User: What is the target, and where does the binder sit on it?

Target sequence: MMNGNPLLAGLPPVHPGAILREDILPGVDLPKTEVARRLGVSRQTLYDLLDQKQPVTPQMALRLGRLFGNSAEFWANLQRDFDLRTLEVSMAAELAAIEPVAA

Starting binder: GDEAQAAERAMTPAKKKFVRALYIYMMGLKTAQSPEDRKGAHDWLYGVVKKILAKLEAAGKPEDQERIALLKEMLAIMEANP

Predicted structure:
Amino acid sequence: MMNGNPLLAGLPPVHPGAILREDILPGVDLPKTEVARRLGVSRQTLYDLLDQKQPVTPQMALRLGRLFGNSAEFWANLQRDFDLRTLEVSMAAELAAIEPVAA
Amino acid sequence: GDEAQAAERAMTPAKKKFVRALYIYMMGLKTAQSPEDRKGAHDWLYGVVKKILAKLEAAGKPEDQERIALLKEMLAIMEANP
């Protein structure tokens, strides 16, 4: 259903940092400096993620899953989906030039 | 007609956030490896949405009213799919 929904197909890829900044942190009663401290990362590392300047690495996915009580896979798969959807657009001509293997 | 329907699908900021919340929900369900993992992901996101809704309702800002309505719809969708 979602794959065929024009509304969803028209949305830009969603970076995990935007999800954390806009959809998770507003519901958490901790300032960003305390979030960084609890994650065990520098404030700059957290800010770079929230500003979408750096990806969620596997190490960060593990830290986020532990802190927020969800899975590392949730965060890693958000990053994988962002990367793939972004690259599908930027690489569209390159991908169209690849001939599929004959059955 | 069809042009009017396409124009009506133009997205406000609140609607963009709502569609993103649906994406987050579906990603959480997609990553679940057991019924227990699914329930955990569902309950976790339900809690996140409830906390945001409570903060927006307490603030009572007129600019938040569309987002409040959409978050309530999000909760209803999640309650229908426990």

Reply: The target is a HigA family addiction module antidote protein from Pseudomonadota. Its site is mostly helical, with hydrophobic residues such as Leu7, Ile19, Ile24 and Phe74 alongside acidic Glu22, Asp23 and Asp81. The 82-residue minibinder meets it mainly through helices 2 and 3. All structures and binding effects here are computed, not measured.

User: With the starting binder as the parent, what do Gly28Lys, Thr31Phe and Lys55Phe do?

Reply: Predicted binding is about the same, so the parent stays. On helix 2, Phe31 trades target Asn77 for Glu73 and Phe74, while Lys28 finds no steady partner. On helix 3, Phe55 loses a hydrogen bond to the backbone of target Pro26. The binder shifts, and gains and losses may cancel.

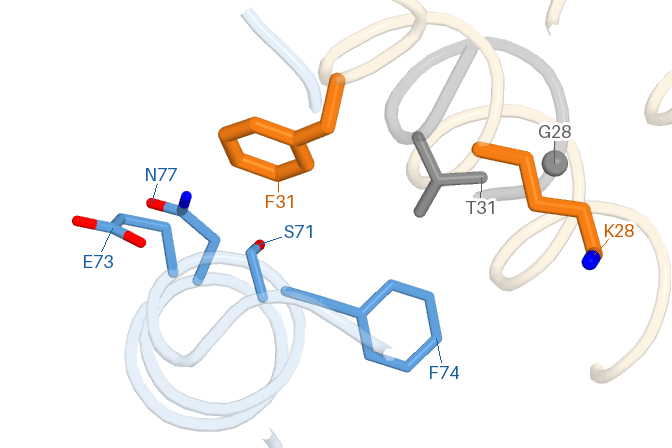
Thr31Phe and Gly28Lys near target Glu73, Phe74 and Asn77, with the old binder overlaid on the new pose, old side chains gray, new ones orange and target residues blue. Here and below, any dashes link polar atoms that lie close in one sampled model; the text goes by what most predictions agree on, which may be fewer bonds.

User: What about Ile24Leu with Trp44Tyr?

Reply: This mutant is predicted to impair binding. In the parent, binder Ile24 touches target Ile19, Asp23 and Phe74, while Trp44 lies against target Ile24, Asn70 and Phe74. Even conservative changes may spoil that fit, but the mutant has no reliable structure to show which matters.

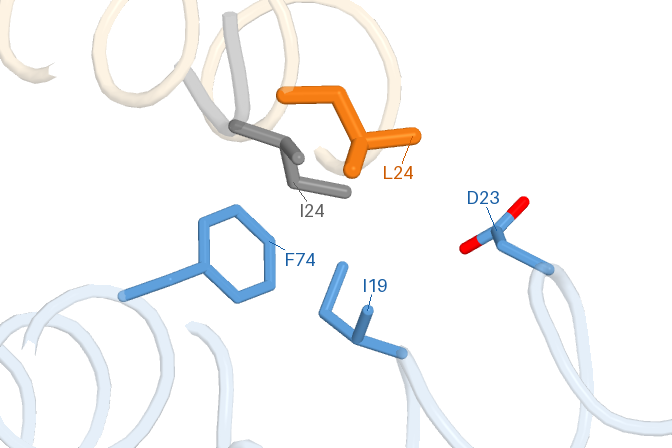
Ile24Leu beside target Ile19, Asp23 and Phe74.

User: And Arg20Tyr with Lys55Tyr?

Reply: They are predicted to impair binding. Binder Arg20 forms salt bridges with target Glu22 and Asp23, which neutral tyrosine cannot replace. That is a plausible cause, though Lys55 changes too and the mutant's placement is uncertain.

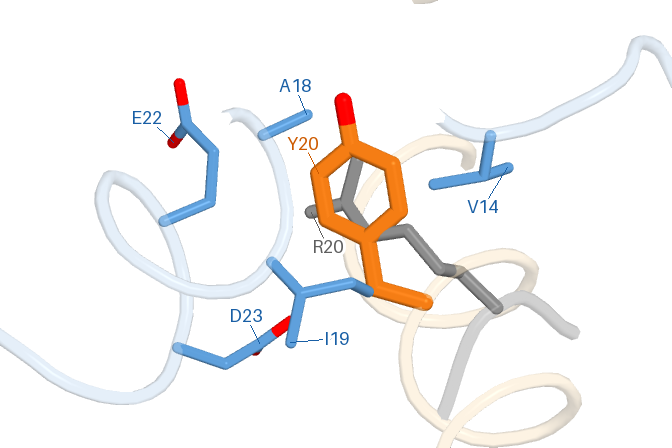
Arg20Tyr near target Val14, Glu22 and Asp23.

User: How do Lys17Leu and Gly28Ala fare?

Reply: Impaired binding is predicted. Leucine cannot keep binder Lys17's salt bridge to target Glu22, and alanine adds bulk where Gly28 grazes target Phe74. Without a dependable pose, either could be responsible.

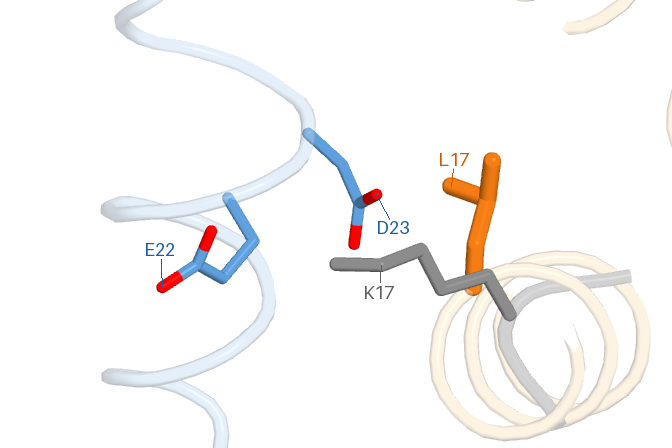
Lys17Leu beside target Glu22 and Asp23.

User: What happens with Thr31Ile and Ile52Ala?

Reply: Predicted binding hardly changes, and the parent stays. Ile31 rests on target Phe74 instead of Asn77, while the shorter Ala52 loses touch with target Asp23. Binder Met27 also reaches Phe74, so new hydrophobic packing may offset the loss.

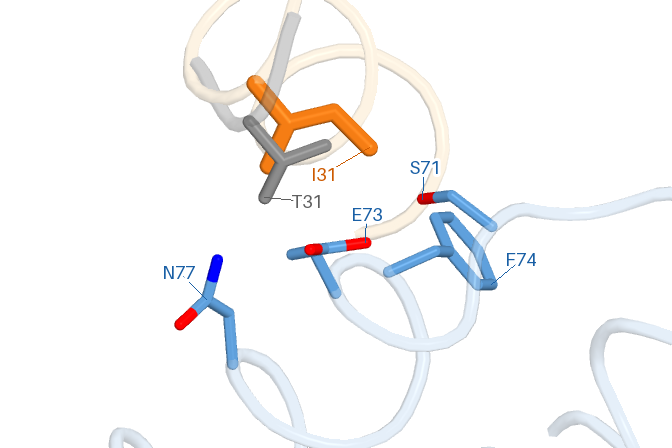
Thr31Ile near target Phe74 and Asn77.

User: And Thr31Tyr with Trp44Val?

Reply: The pair is predicted to impair binding, leaving no trustworthy pose. Valine is much smaller than binder Trp44, and its side chain cannot replace the hydrogen bond to target Phe68's backbone. Since an earlier mutant accommodates phenylalanine at 31, position 44 is the likelier cause.

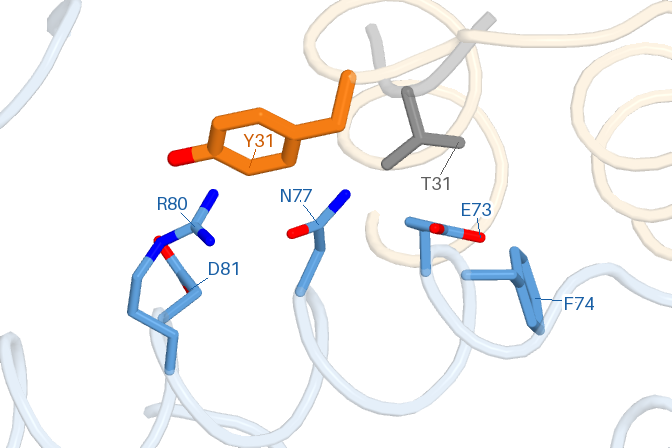
Thr31Tyr near target Glu73, Phe74 and Asn77.

User: What of Val19Trp, Tyr23Asn and Met27Glu?

Reply: Together they are predicted to impair binding. In the parent, Val19 meets target Leu7, Leu8 and Leu11, while Tyr23 and Met27 cover target Leu78 and Asp81. The new arrangement is unclear, but tryptophan may crowd the leucines, asparagine removes an aromatic surface, and glutamate could repel Asp81.

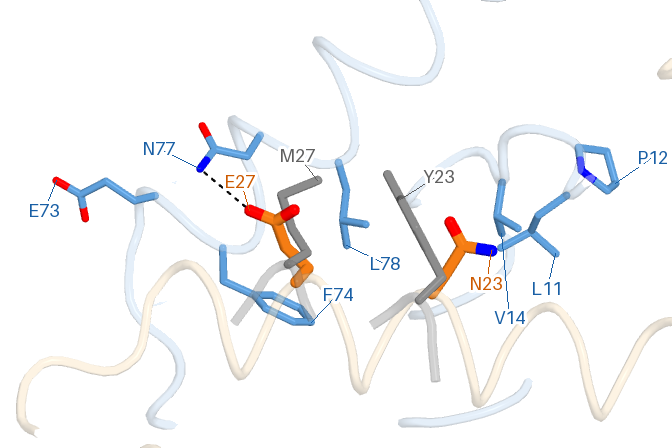
Met27Glu and Tyr23Asn near target Val14, Asn77 and Leu78.

User: How about Ile24Trp, Thr31Met and Lys55Met?

Reply: The prediction is impaired binding, with no convincing pose. Tryptophan may be too large for binder Ile24's space between target Ile19 and Phe74. Met55 also lacks the amino group that lysine offers to target Pro26's backbone.

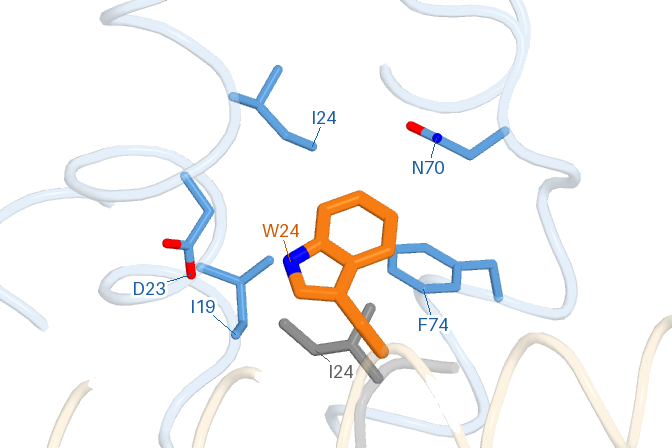
Ile24Trp among target Ile19, Asp23, Ile24 and Phe74.

User: And Ile24Lys with Lys30Leu?

Reply: These mutations are predicted to impair binding. Leu30 removes a positive charge near target Arg80, but Lys24 introduces one where isoleucine meets target Ile19 and Phe74. Burying it may cost more than nearby target Asp23 repays, though the geometry is unresolved.

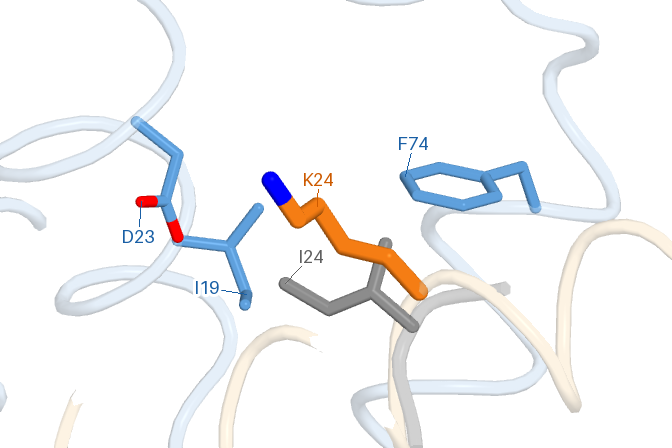
Ile24Lys beside target Ile19, Asp23 and Phe74.

User: What do Met26Asp and Val48Leu do?

Reply: They are predicted to improve binding greatly, and this mutant becomes the parent. On helix 2, Asp26 exchanges contact with target Met2 for a hydrogen bond to Asn5 and packing against Leu7. On helix 3, the longer Leu48 keeps target Ile24 and reaches Gly27. Binder Lys51 also gains a salt bridge with target Asp29. Neither mutation can be credited alone.

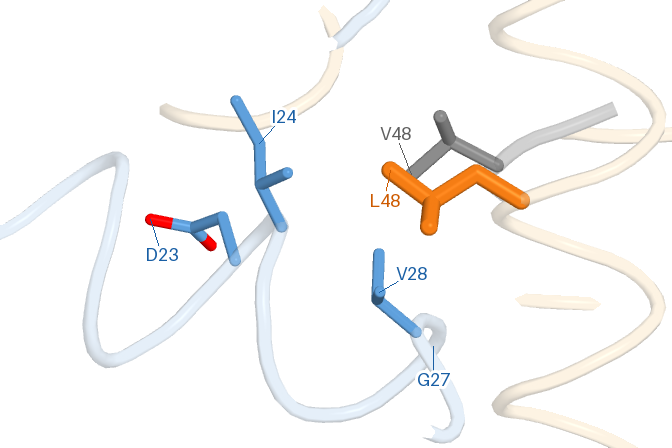
Val48Leu near target Ile24 and Gly27.

User: What about Asp26Ile with Trp44Ser?

Reply: This combination is predicted to impair binding. Ile26 touches target Asn5, Leu7 and Leu8 but loses the hydrogen bond. Little Ser44 gives up tryptophan's contacts with target Ile24, Phe68 and Asn70, probably leaving a gap. The binder shifts, and its Arg20 loses the salt bridge to target Glu22.

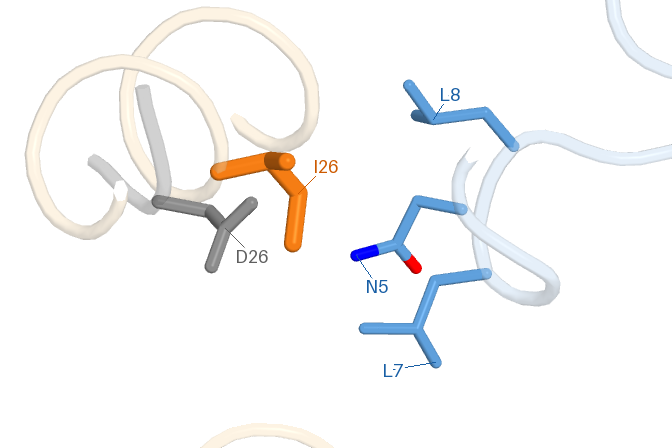
Asp26Ile beside target Asn5, Leu7 and Leu8.

User: And Val19Ile with Ile52Leu?

Reply: They are predicted to impair binding. Ile19 adds target Leu8 to its Leu11 contact, but Leu52 loses target Gly27. Binder Asp26 and Lys55 also lose their polar links to target Asn5 and Asp29, suggesting that small shape changes disturb neighbouring interactions.

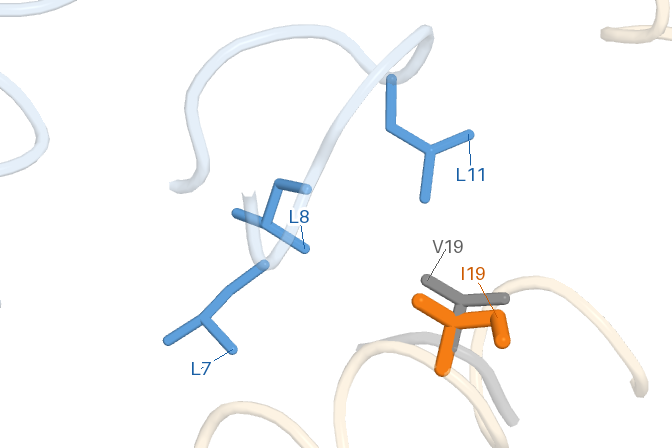
Val19Ile against target Leu7, Leu8 and Leu11.

User: How do Val19Met, Arg20Gly and Met27His fare?

Reply: Severely impaired binding is predicted, with no reliable placement. Glycine removes binder Arg20's salt bridges and may loosen helix 2. Histidine is more polar than Met27 and may suit target Phe74 and Leu78 poorly. Met19, replacing the valine against target Leu11, could contribute too.

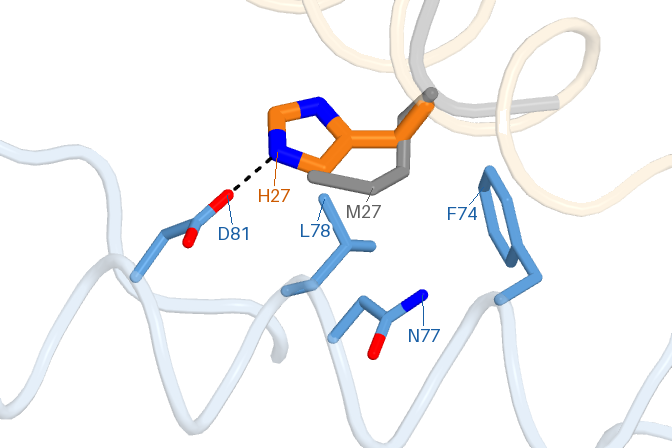
Met27His near target Phe74, Asn77, Leu78 and Asp81.

User: What of Asp26Ile with Lys55Pro?

Reply: This mutant is predicted to impair binding greatly. Pro55 loses lysine's hydrogen bond to target Pro26 and salt bridge to Asp29, and may distort helix 3. Ile26 again touches target Asn5 without hydrogen bonding. Both Asp26Ile mutants shift and break binder Arg20's bridge to target Glu22, so that mutation may share the blame.

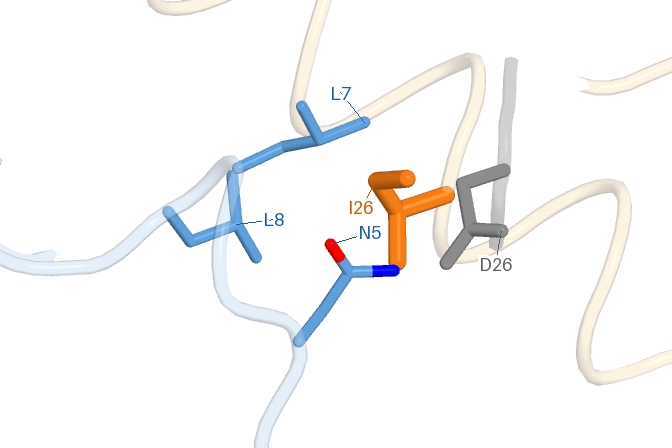
Asp26Ile near target Asn5, Leu7 and Leu8.

User: And Glu8Tyr with Thr31Ser?

Reply: Greatly improved binding is predicted, making this the parent. On helix 1, Glu8 only brushes the target, whereas Tyr8 lies across target Gly10, Leu11 and Pro12, a largely nonpolar stretch that plausibly suits a ring. Binder Ala4 gains contact with target Ala9. Ser31 stays against target Glu73 and Phe74, hydrogen bonding to Asn77 instead of Ser71. The two contributions cannot be separated.

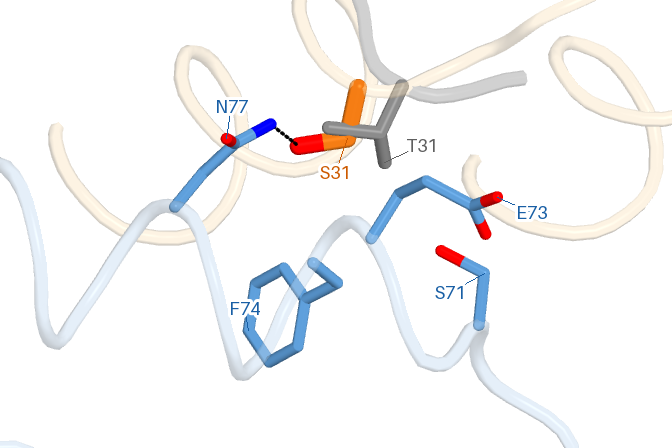
Thr31Ser among target Ser71, Glu73, Phe74 and Asn77.

User: What happens with Gln5Lys, Tyr25Phe and Asp26Glu?

Reply: Binding is predicted to stay about level, so the parent remains. Position 5 still only skims target Gly10, and Phe25 keeps tyrosine's contact with target Met2, suggesting the hydroxyl matters little. Glu26 merely grazes Met2 and nearby target residues, where Asp26 rests against Met2.

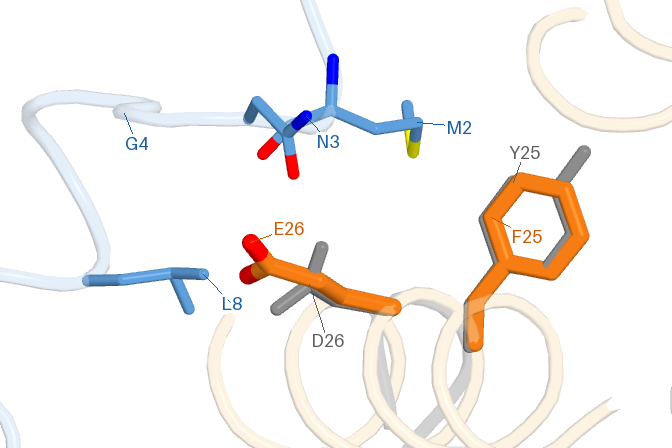
Asp26Glu and Tyr25Phe near target Met2, Asn3, Gly4 and Leu8.

User: How about Ala41Asn, Trp44Leu and Leu48Val?

Reply: These helix 3 mutations are predicted to improve binding and are kept. Ala41 has no steady partner, whereas Asn41 hydrogen bonds to target Asn70 and Ser71. Leu44 loses tryptophan's hydrogen bond but still meets target Ile24, Phe68 and Asn70, and Val48 retains target Ile24 and Gly27. The new polar bonds may outweigh the lost one, though no mutant isolates Asn41.

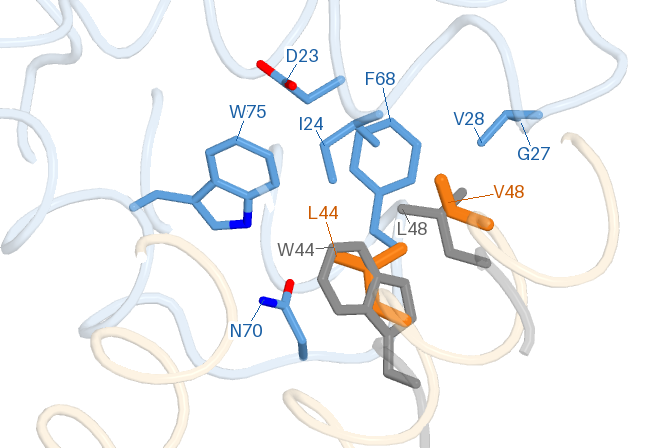
Trp44Leu and Leu48Val near target Ile24, Gly27, Phe68 and Asn70.

User: Which design ranks best overall?

Reply: That last mutant, with predicted binding far better than the start. It carries Glu8Tyr, Met26Asp, Thr31Ser, Ala41Asn and Trp44Leu, with position 48 back to valine.

Final binder: GDEAQAAYRAMTPAKKKFVRALYIYDMGLKSAQSPEDRKGNHDLLYGVVKKILAKLEAAGKPEDQERIALLKEMLAIMEANP

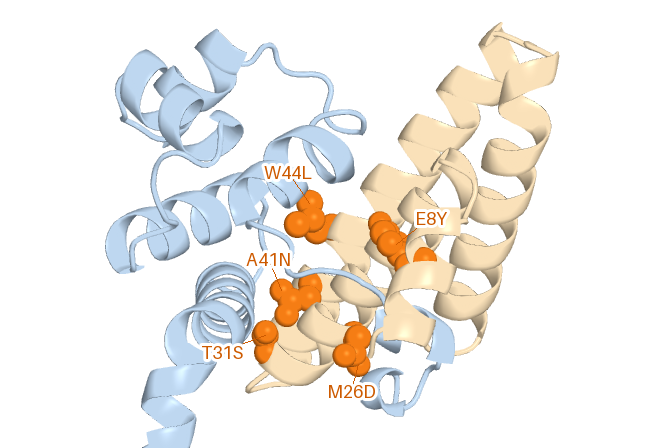
The final complex, with the target pale blue, the binder pale orange and side chains that differ from the start as orange spheres.

User: What does this target want from a binder?

Reply: The predictions favor a hydrophobic centre with polar partners around it, though grouped mutations make individual roles tentative. On helix 2, that means Val19 against the target's leucines, Tyr23 and Met27 over target Leu78 and Asp81, Ile24 beside target Phe74, and positive Lys17 and Arg20 facing target Glu22 and Asp23.

On helix 3, they favor hydrophobic residues at 44, 48 and 52, a hydrogen-bonding Asn41, and lysines at 51 and 55 near target Asp29. An aromatic at binder position 8 extends the interface, while 31 tolerates several side chains and 26 accepts either acidic residue.

They disfavor mutants that remove the binder's positive charge at 17 or 20, replace Ile24, make 27 polar, shrink 44 to valine or serine, or put isoleucine at 26 or proline at 55.